Q: The target is the co-chaperone HscB C-terminal oligomerisation domain-containing protein from Guyparkeria sp. SCN-R1.

Target sequence: MRDDVKEFKARIGMARAAQSGPPEDELRARIESDPTDCEAREALAAKLAIRNDIEGALEQNYQIMLRDRSYNEDAGRRGLIDLFEMLGDSHPLTRQYRRKMFGLLH

Starting minibinder: SEEEEIRDLKDDFEDYKDEVARMERAARRIARSSSASRRQRRRARRILRAIRRSPSVIAMLASSLRAIIRRYRRRARQ

The predicted pose of the binder on its target:
Amino acid sequence: MRDDVKEFKARIGMARAAQSGPPEDELRARIESDPTDCEAREALAAKLAIRNDIEGALEQNYQIMLRDRSYNEDAGRRGLIDLFEMLGDSHPLTRQYRRKMFGLLH
Amino acid sequence: SEEEEIRDLKDDFEDYKDEVARMERAARRIARSSSASRRQRRRARRILRAIRRSPSVIAMLASSLRAIIRRYRRRARQ
């Protein structure tokens, strides 16, 4: 699959996810009450990505992997990879979170 | 195939636009409803504020999709 096609699919997937589900403040309250609420973290990550808070979106997906690696068919890992496709391989945040992700897997 | 991939991307884009339109209509109905609670109307207005970003997202996605289609057609002519 071409890089521009992968980026388009990642962006539209996050846009669709961001339009569904509870508002951001409700999601943040759920996470404050239960830091292991990966469903709330996944939804929050999409909303953060759409408003261009990419580092916040990366952190939420990383937290999903940290707390429940297999959540929703590895959604944390898939979410990180989607954001890497949007940023590009040379972006500092891509490099940073690949290192964090590698530390969890090895 | 490239034609199937373009069709799939177009379908995804149309689905997204349809989802936004449906959410907007539903949220506007609730926000104007006299029978909805204050909390429900406030939640609907938050949804409408978030949807205000959708035209720029739609424009960006449309531009990206057009560029992909132009690339495929250029290669097919070569």

A: All structures and binding effects here are computed, not measured.

Q: Is Glu5→Asp + Leu9→Gln predicted to give the target a stronger partner than the starting design?

A: No, a far weaker one. In the binder's first helix, Glu5 rests against target Val5, and Leu9 against target Val5, Phe8 and Lys9. The candidate has no reliable modelled placement, so its contacts are unknown. Polar glutamine may suit that largely hydrophobic patch poorly, but the two mutations can't be separated.

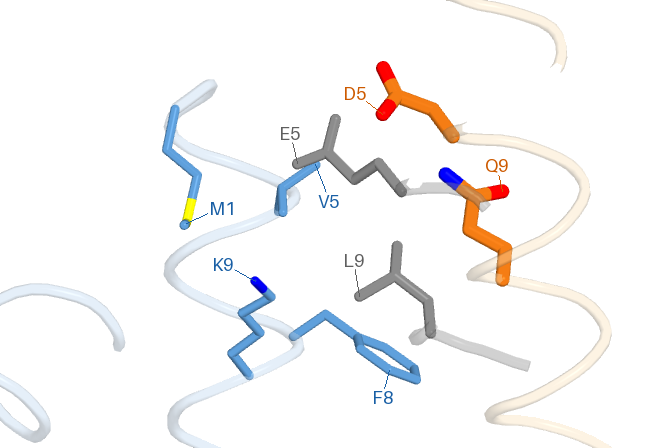
Glu5→Asp + Leu9→Gln overlaid on the starting pose near target Val5, Phe8 and Lys9, with old side chains gray, new ones orange and target residues blue. The close-ups each come from a single predicted structure, whose polar contacts are dashed; only those that persist from model to model count as bonds in the text.

Q: What's the likely effect of Val57→Ser?

A: Likely a large loss in binding. Val57, in the second helix, only grazes target Ala15 and Ile50, and serine makes no lasting contact. The binder also loses packing against target Arg11, Gln19 and Pro23, so valine's hydrophobic bulk may help seat the whole interface.

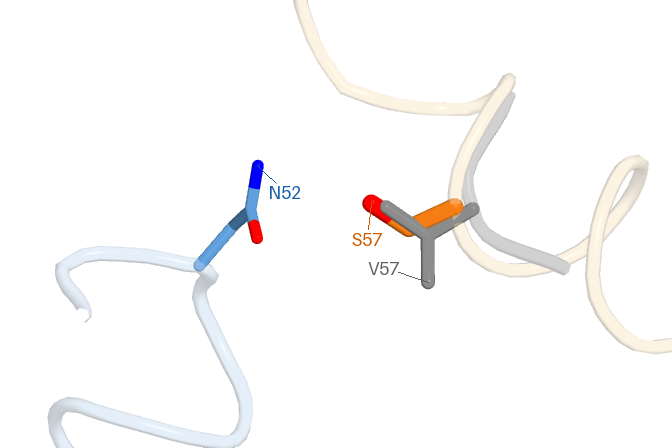
Val57→Ser near target Asn52, with the old binder overlaid on the new pose.

Q: What is the predicted binding consequence of Met23→Arg + Ile47→Ser?

A: Improvement. Met23, in the first helix, lies against target Gln19. Arginine keeps that contact and adds a hydrogen bond to the Gln19 backbone, which methionine's side chain cannot donate. Second-helix position 47 makes no sustained target contact either way. Arginine is the more plausible cause, though it isn't tested alone. Both mutations carry forward into the template, the best design so far.

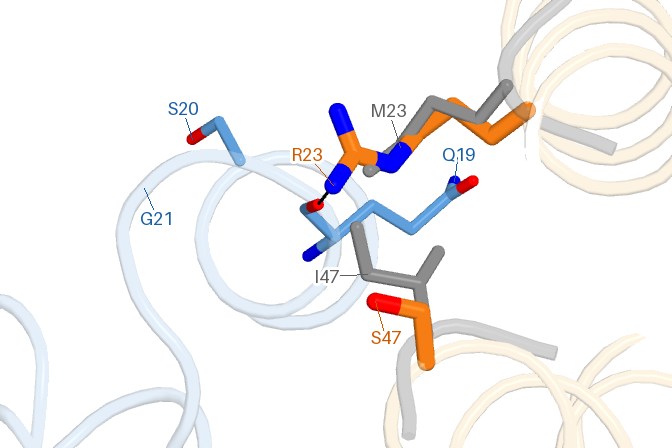
Met23→Arg + Ile47→Ser, with target Gln19, Ser20 and Gly21.

Q: How does predicted binding shift, if at all, with Ser64→Phe?

A: It shifts downward. Ser64, in the second helix, just brushes target Phe8, whereas phenylalanine presses against target Glu7, Phe8 and Arg11. Binder Arg71 and Arg75 lose their proximity to target Arg2. The added contact doesn't pay off, perhaps because the ring crowds a close-fitting surface.

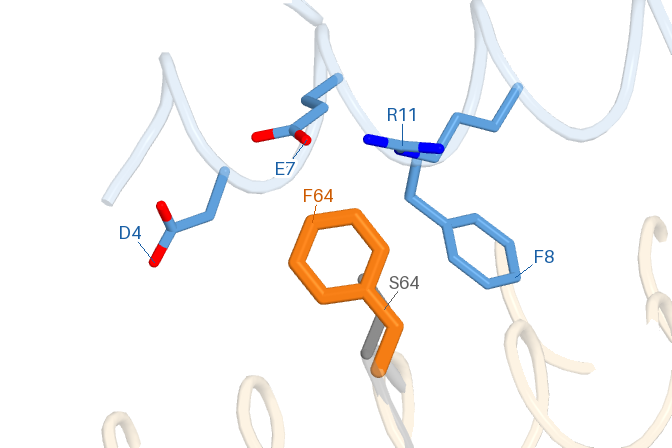
Ser64→Phe beside target Glu7, Phe8 and Arg11.

Q: Is Ala50→Glu expected to make a stronger partner than the template?

A: Yes, a stronger one. Ala50, in the second helix, has no regular target contact. Glutamate reaches target Pro23, hydrogen-bonds to the target's Glu24 backbone and forms a salt bridge with target Lys47. Binder Arg23 also gains a hydrogen bond to the target's Ser20 backbone. These apparently outweigh the like charges now close together: Glu50 with target Glu24, and binder Arg53 with target Arg51. Glu50 joins the template.

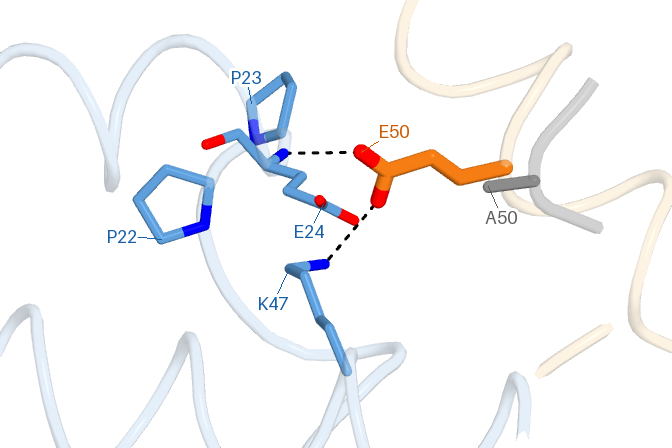
Ala50→Glu among target Pro23, Glu24 and Lys47.

Q: What is Phe13→Leu + Asp15→Arg likely to do?

A: Likely nothing much to binding. Both sit in the first helix. Leucine covers target Ile12 as phenylalanine does. Asp15 hardly meets target Arg16, while arginine puts a like charge near it, and binder Asp12 loses its salt bridge to Arg16. The pair is tolerated, but the template stays.

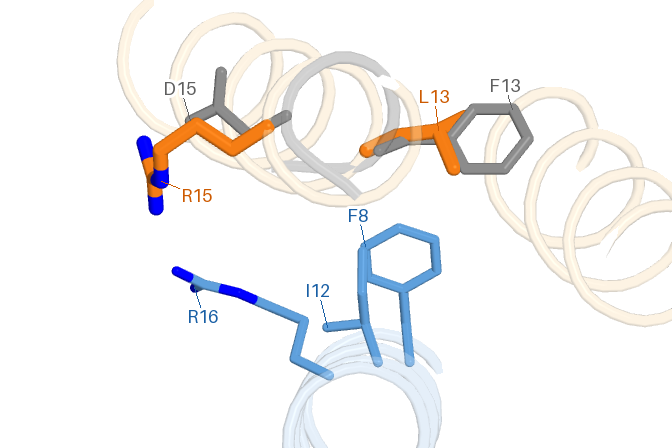
Phe13→Leu + Asp15→Arg, with target Phe8, Ile12 and Arg16.

Q: Can you give the predicted binding consequence of Phe13→Leu + Ser35→Arg?

A: None. Leucine again keeps the contact with target Ile12, suggesting that position 13 needn't be aromatic. Binder position 35 lies in a loop, where neither serine nor arginine engages the target. Neither mutation is kept.

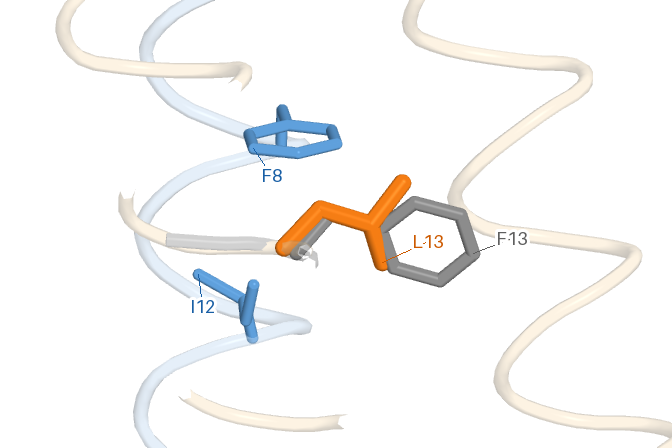
Phe13→Leu beside target Phe8 and Ile12.

Q: Does modelled binding shift with Val20→Glu + Arg46→Lys?

A: It doesn't shift appreciably. In the first helix, glutamate keeps valine's contact with target Gln19 and adds a hydrogen bond. In the second, lysine retains arginine's contact with target Pro23 and salt bridge to target Asp25, but drops the bridge to target Glu26. Binder Asp15 gains a bridge to target Arg16 as binder Glu19 loses one. The trades may cancel, and the template stands.

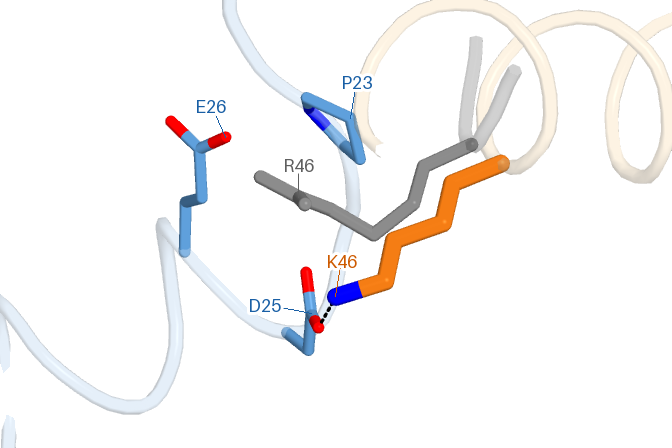
Arg46→Lys near target Pro23, Asp25 and Glu26.

Q: Would Glu5→Gln + Arg43→Tyr make a stronger partner, by prediction?

A: No, an equivalent one. First-helix Glu5 touches target Val5 and, in this template, pairs with target Lys9, while glutamine only skims target Met1. Second-helix Arg43 touches target Pro23 and pairs with target Glu26, while tyrosine lies against target Pro22 and Pro23. Aromatic rings suit proline, which may offset the two lost salt bridges. The template is unchanged.

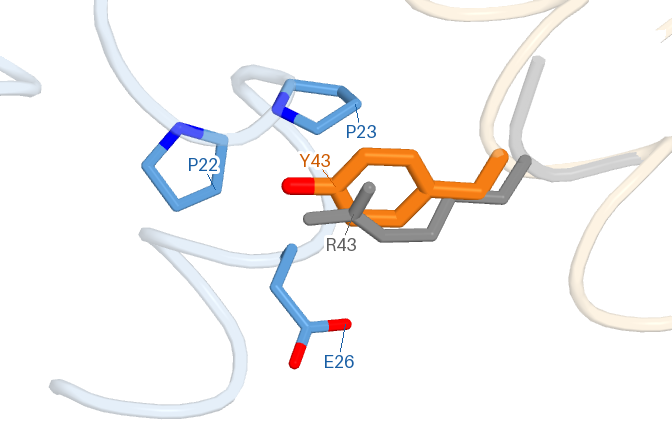
Arg43→Tyr with target Pro22, Pro23 and Glu26.

Q: What's the likely effect of Arg32→Ala?

A: Likely no real change in binding. Neither side chain holds a target contact from this first-helix position. Binder Arg23 loses its hydrogen bond to target Ser20, so that bond seems dispensable. Arg32 stays.

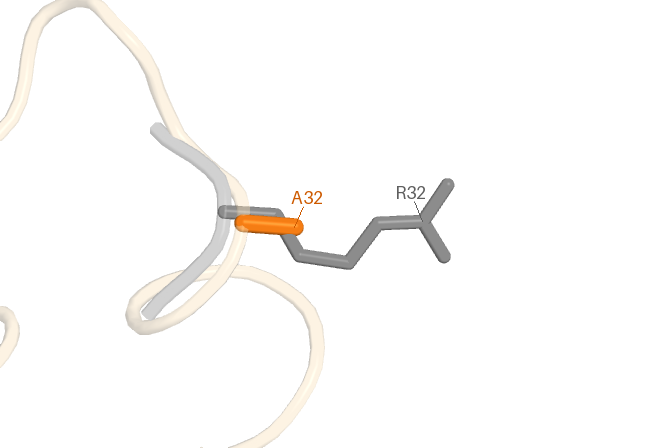
Arg32→Ala, with no target residue near enough to draw.

Q: What is the computed binding consequence of Arg66→Glu?

A: None. This second-helix position makes no persistent target contact with either residue, which is probably why reversing its charge matters so little. The template keeps arginine.

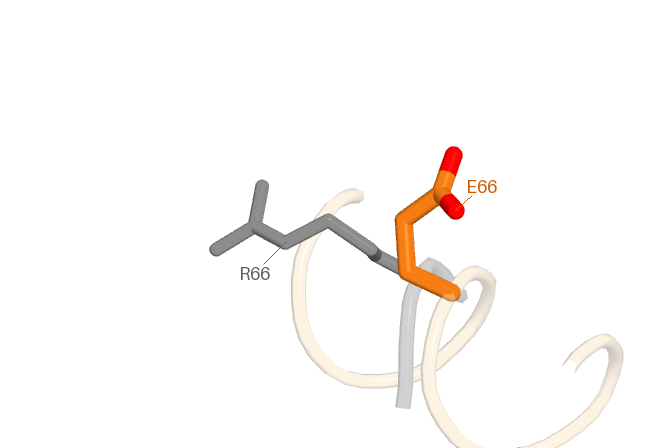
Arg66→Glu, with no target residue in drawing range.

Q: Which way, if any, does predicted binding move with Leu9→Met + Ile68→His?

A: It stays about level. Methionine preserves the first helix's hydrophobic contact with target Val5 and Phe8, though not Lys9. Second-helix Ile68 covers target Asp4, Val5 and Phe8, while histidine touches only Asp4 and hydrogen-bonds to it. Binder Leu65 also leaves target Phe8. The new bond may compensate for the lost packing. Neither mutation carries forward.

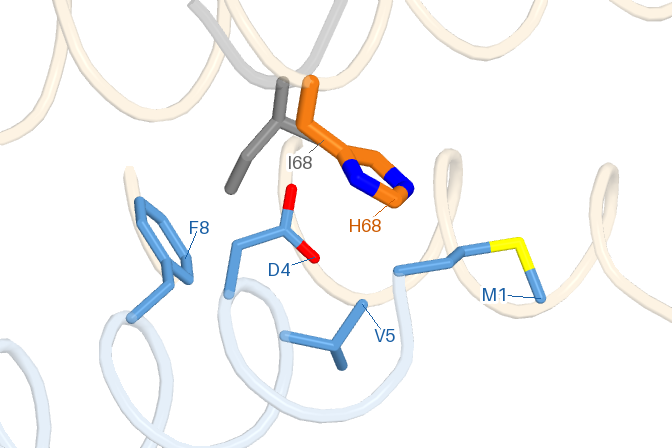
Ile68→His near target Asp4, Val5 and Phe8.

Q: Does Asp12→Glu + Glu50→Lys give a stronger predicted partner than the template?

A: No, a much weaker one. First-helix Asp12 pairs with target Arg16, whereas glutamate pairs with target Lys9, touches target Ile12 and makes a backbone hydrogen bond with Arg16. Lys50 gives up the salt bridge to target Lys47 and the bond to target Glu24's backbone. Binder Arg43 and Arg46 also lose target Pro23. Given glutamate's earlier gain at 50, the charge reversal is the likelier cause, though it isn't isolated.

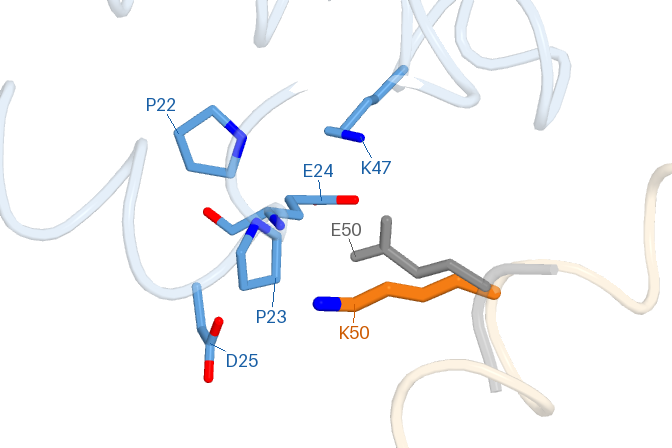
Glu50→Lys among target Pro23, Glu24, Asp25 and Lys47.

Q: What is the likely result of Arg53→His?

A: Likely little change in binding. Both side chains lie against target Arg51 from the second helix, and histidine removes the like-charge pairing. Binder Glu50 gains packing with target Lys47, while binder Arg23 loses target Ser20. Any repulsion relieved seems minor or offset, and Arg53 remains.

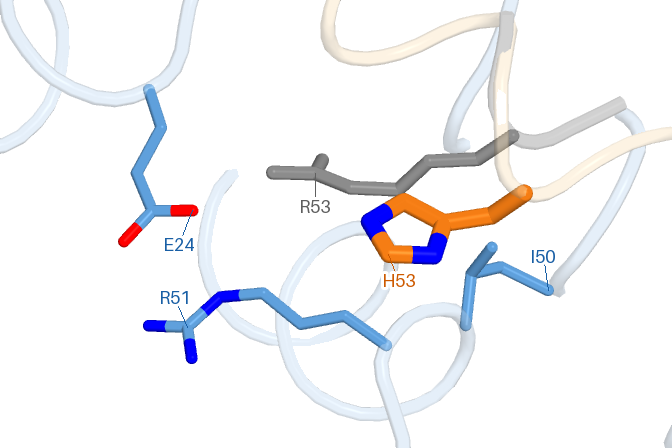
Arg53→His beside target Glu24, Ile50 and Arg51.

Q: What verdict describes the predicted binding consequence of Val20→Ile + Leu65→Thr?

A: Decline. Isoleucine touches target Gln19 as valine does. In the second helix, Leu65 rests on target Phe8, which the smaller, polar threonine scarcely reaches. Binder Phe13 loses target Ile12, and binder Leu9 loses target Lys9, although binder Asp12 gains polar contacts. The hydrophobic patch may loosen overall, but neither mutation is isolated, and Leu65's contact also disappears with Leu9→Met + Ile68→His at no net cost.

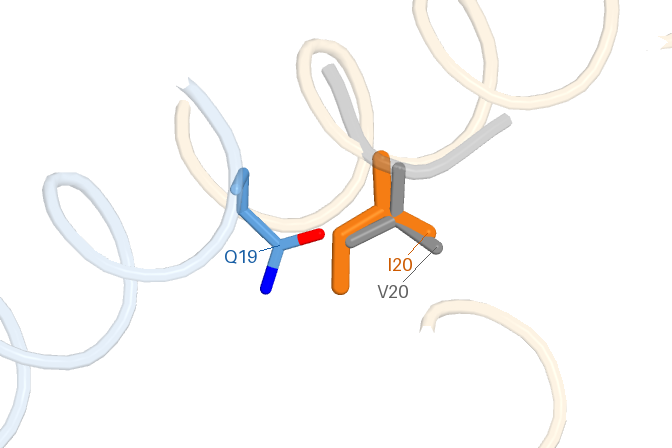
Val20→Ile next to target Gln19.

Q: How is binding expected to shift, if at all, with Glu50→Trp + Ile68→Lys?

A: It shifts sharply downward. Tryptophan removes the charge that pairs with target Lys47, and lysine puts a charge where isoleucine covers target Val5 and Phe8. Either second-helix mutation could be responsible, and the candidate's modelled position is too uncertain to show new contacts.

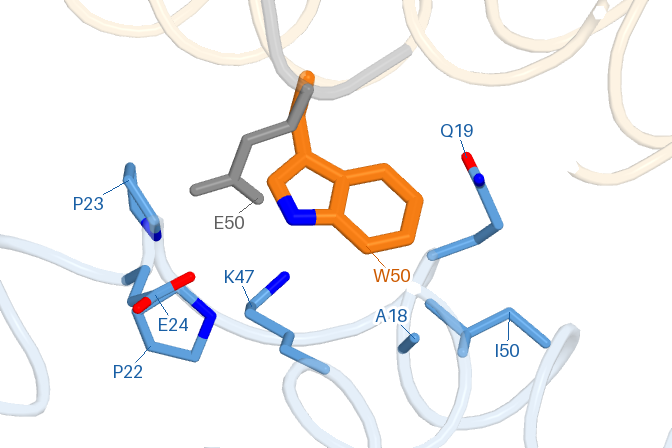
Glu50→Trp near target Gln19, Pro23, Glu24 and Lys47.

Q: Which design comes out best overall?

A: The template carrying Met23→Arg + Ile47→Ser + Ala50→Glu. It is predicted to bind far better than the start, with a confidently modelled interface.

Final sequence: SEEEEIRDLKDDFEDYKDEVARRERAARRIARSSSASRRQRRRARRSLREIRRSPSVIAMLASSLRAIIRRYRRRARQ

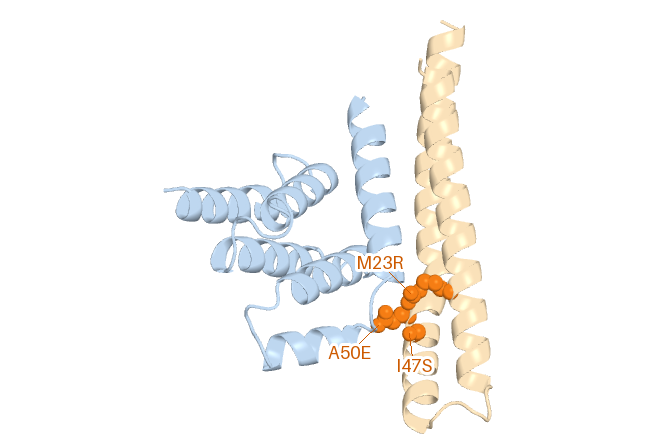
The final complex, with the target pale blue, the binder pale orange and side chains that differ from the start as orange spheres.

Q: What does this target want from a binder?

A: The predictions favor a hydrophobic face, with binder Leu9, Phe13, Tyr16, Leu61, Leu65 and Ile68 covering the target helix that bears Val5, Phe8 and Ile12. Tyr16 and Leu61 are never varied, so their role rests on contacts alone. Methionine at 9, leucine at 13 and histidine at 68 are tolerated in the pairs tried. Binder position 57 favors valine over serine, and 64 favors small serine over phenylalanine.

Around the target's Gln19 to Glu26 stretch, the predictions favor long polar side chains: binder Glu50 reaching target Lys47 and the Glu24 backbone, and probably binder Arg23 donating hydrogen bonds to the backbone from Gln19 onward. Individual salt bridges from binder positions 5, 43 and 46 look replaceable, and positions 32, 35 and 66 appear permissive.

They argue against serine at binder position 57 and a bulky ring at 64. On the less certain evidence of paired mutations, they also disfavor lysine or tryptophan at 50, glutamine at 9, threonine at 65 and lysine at 68.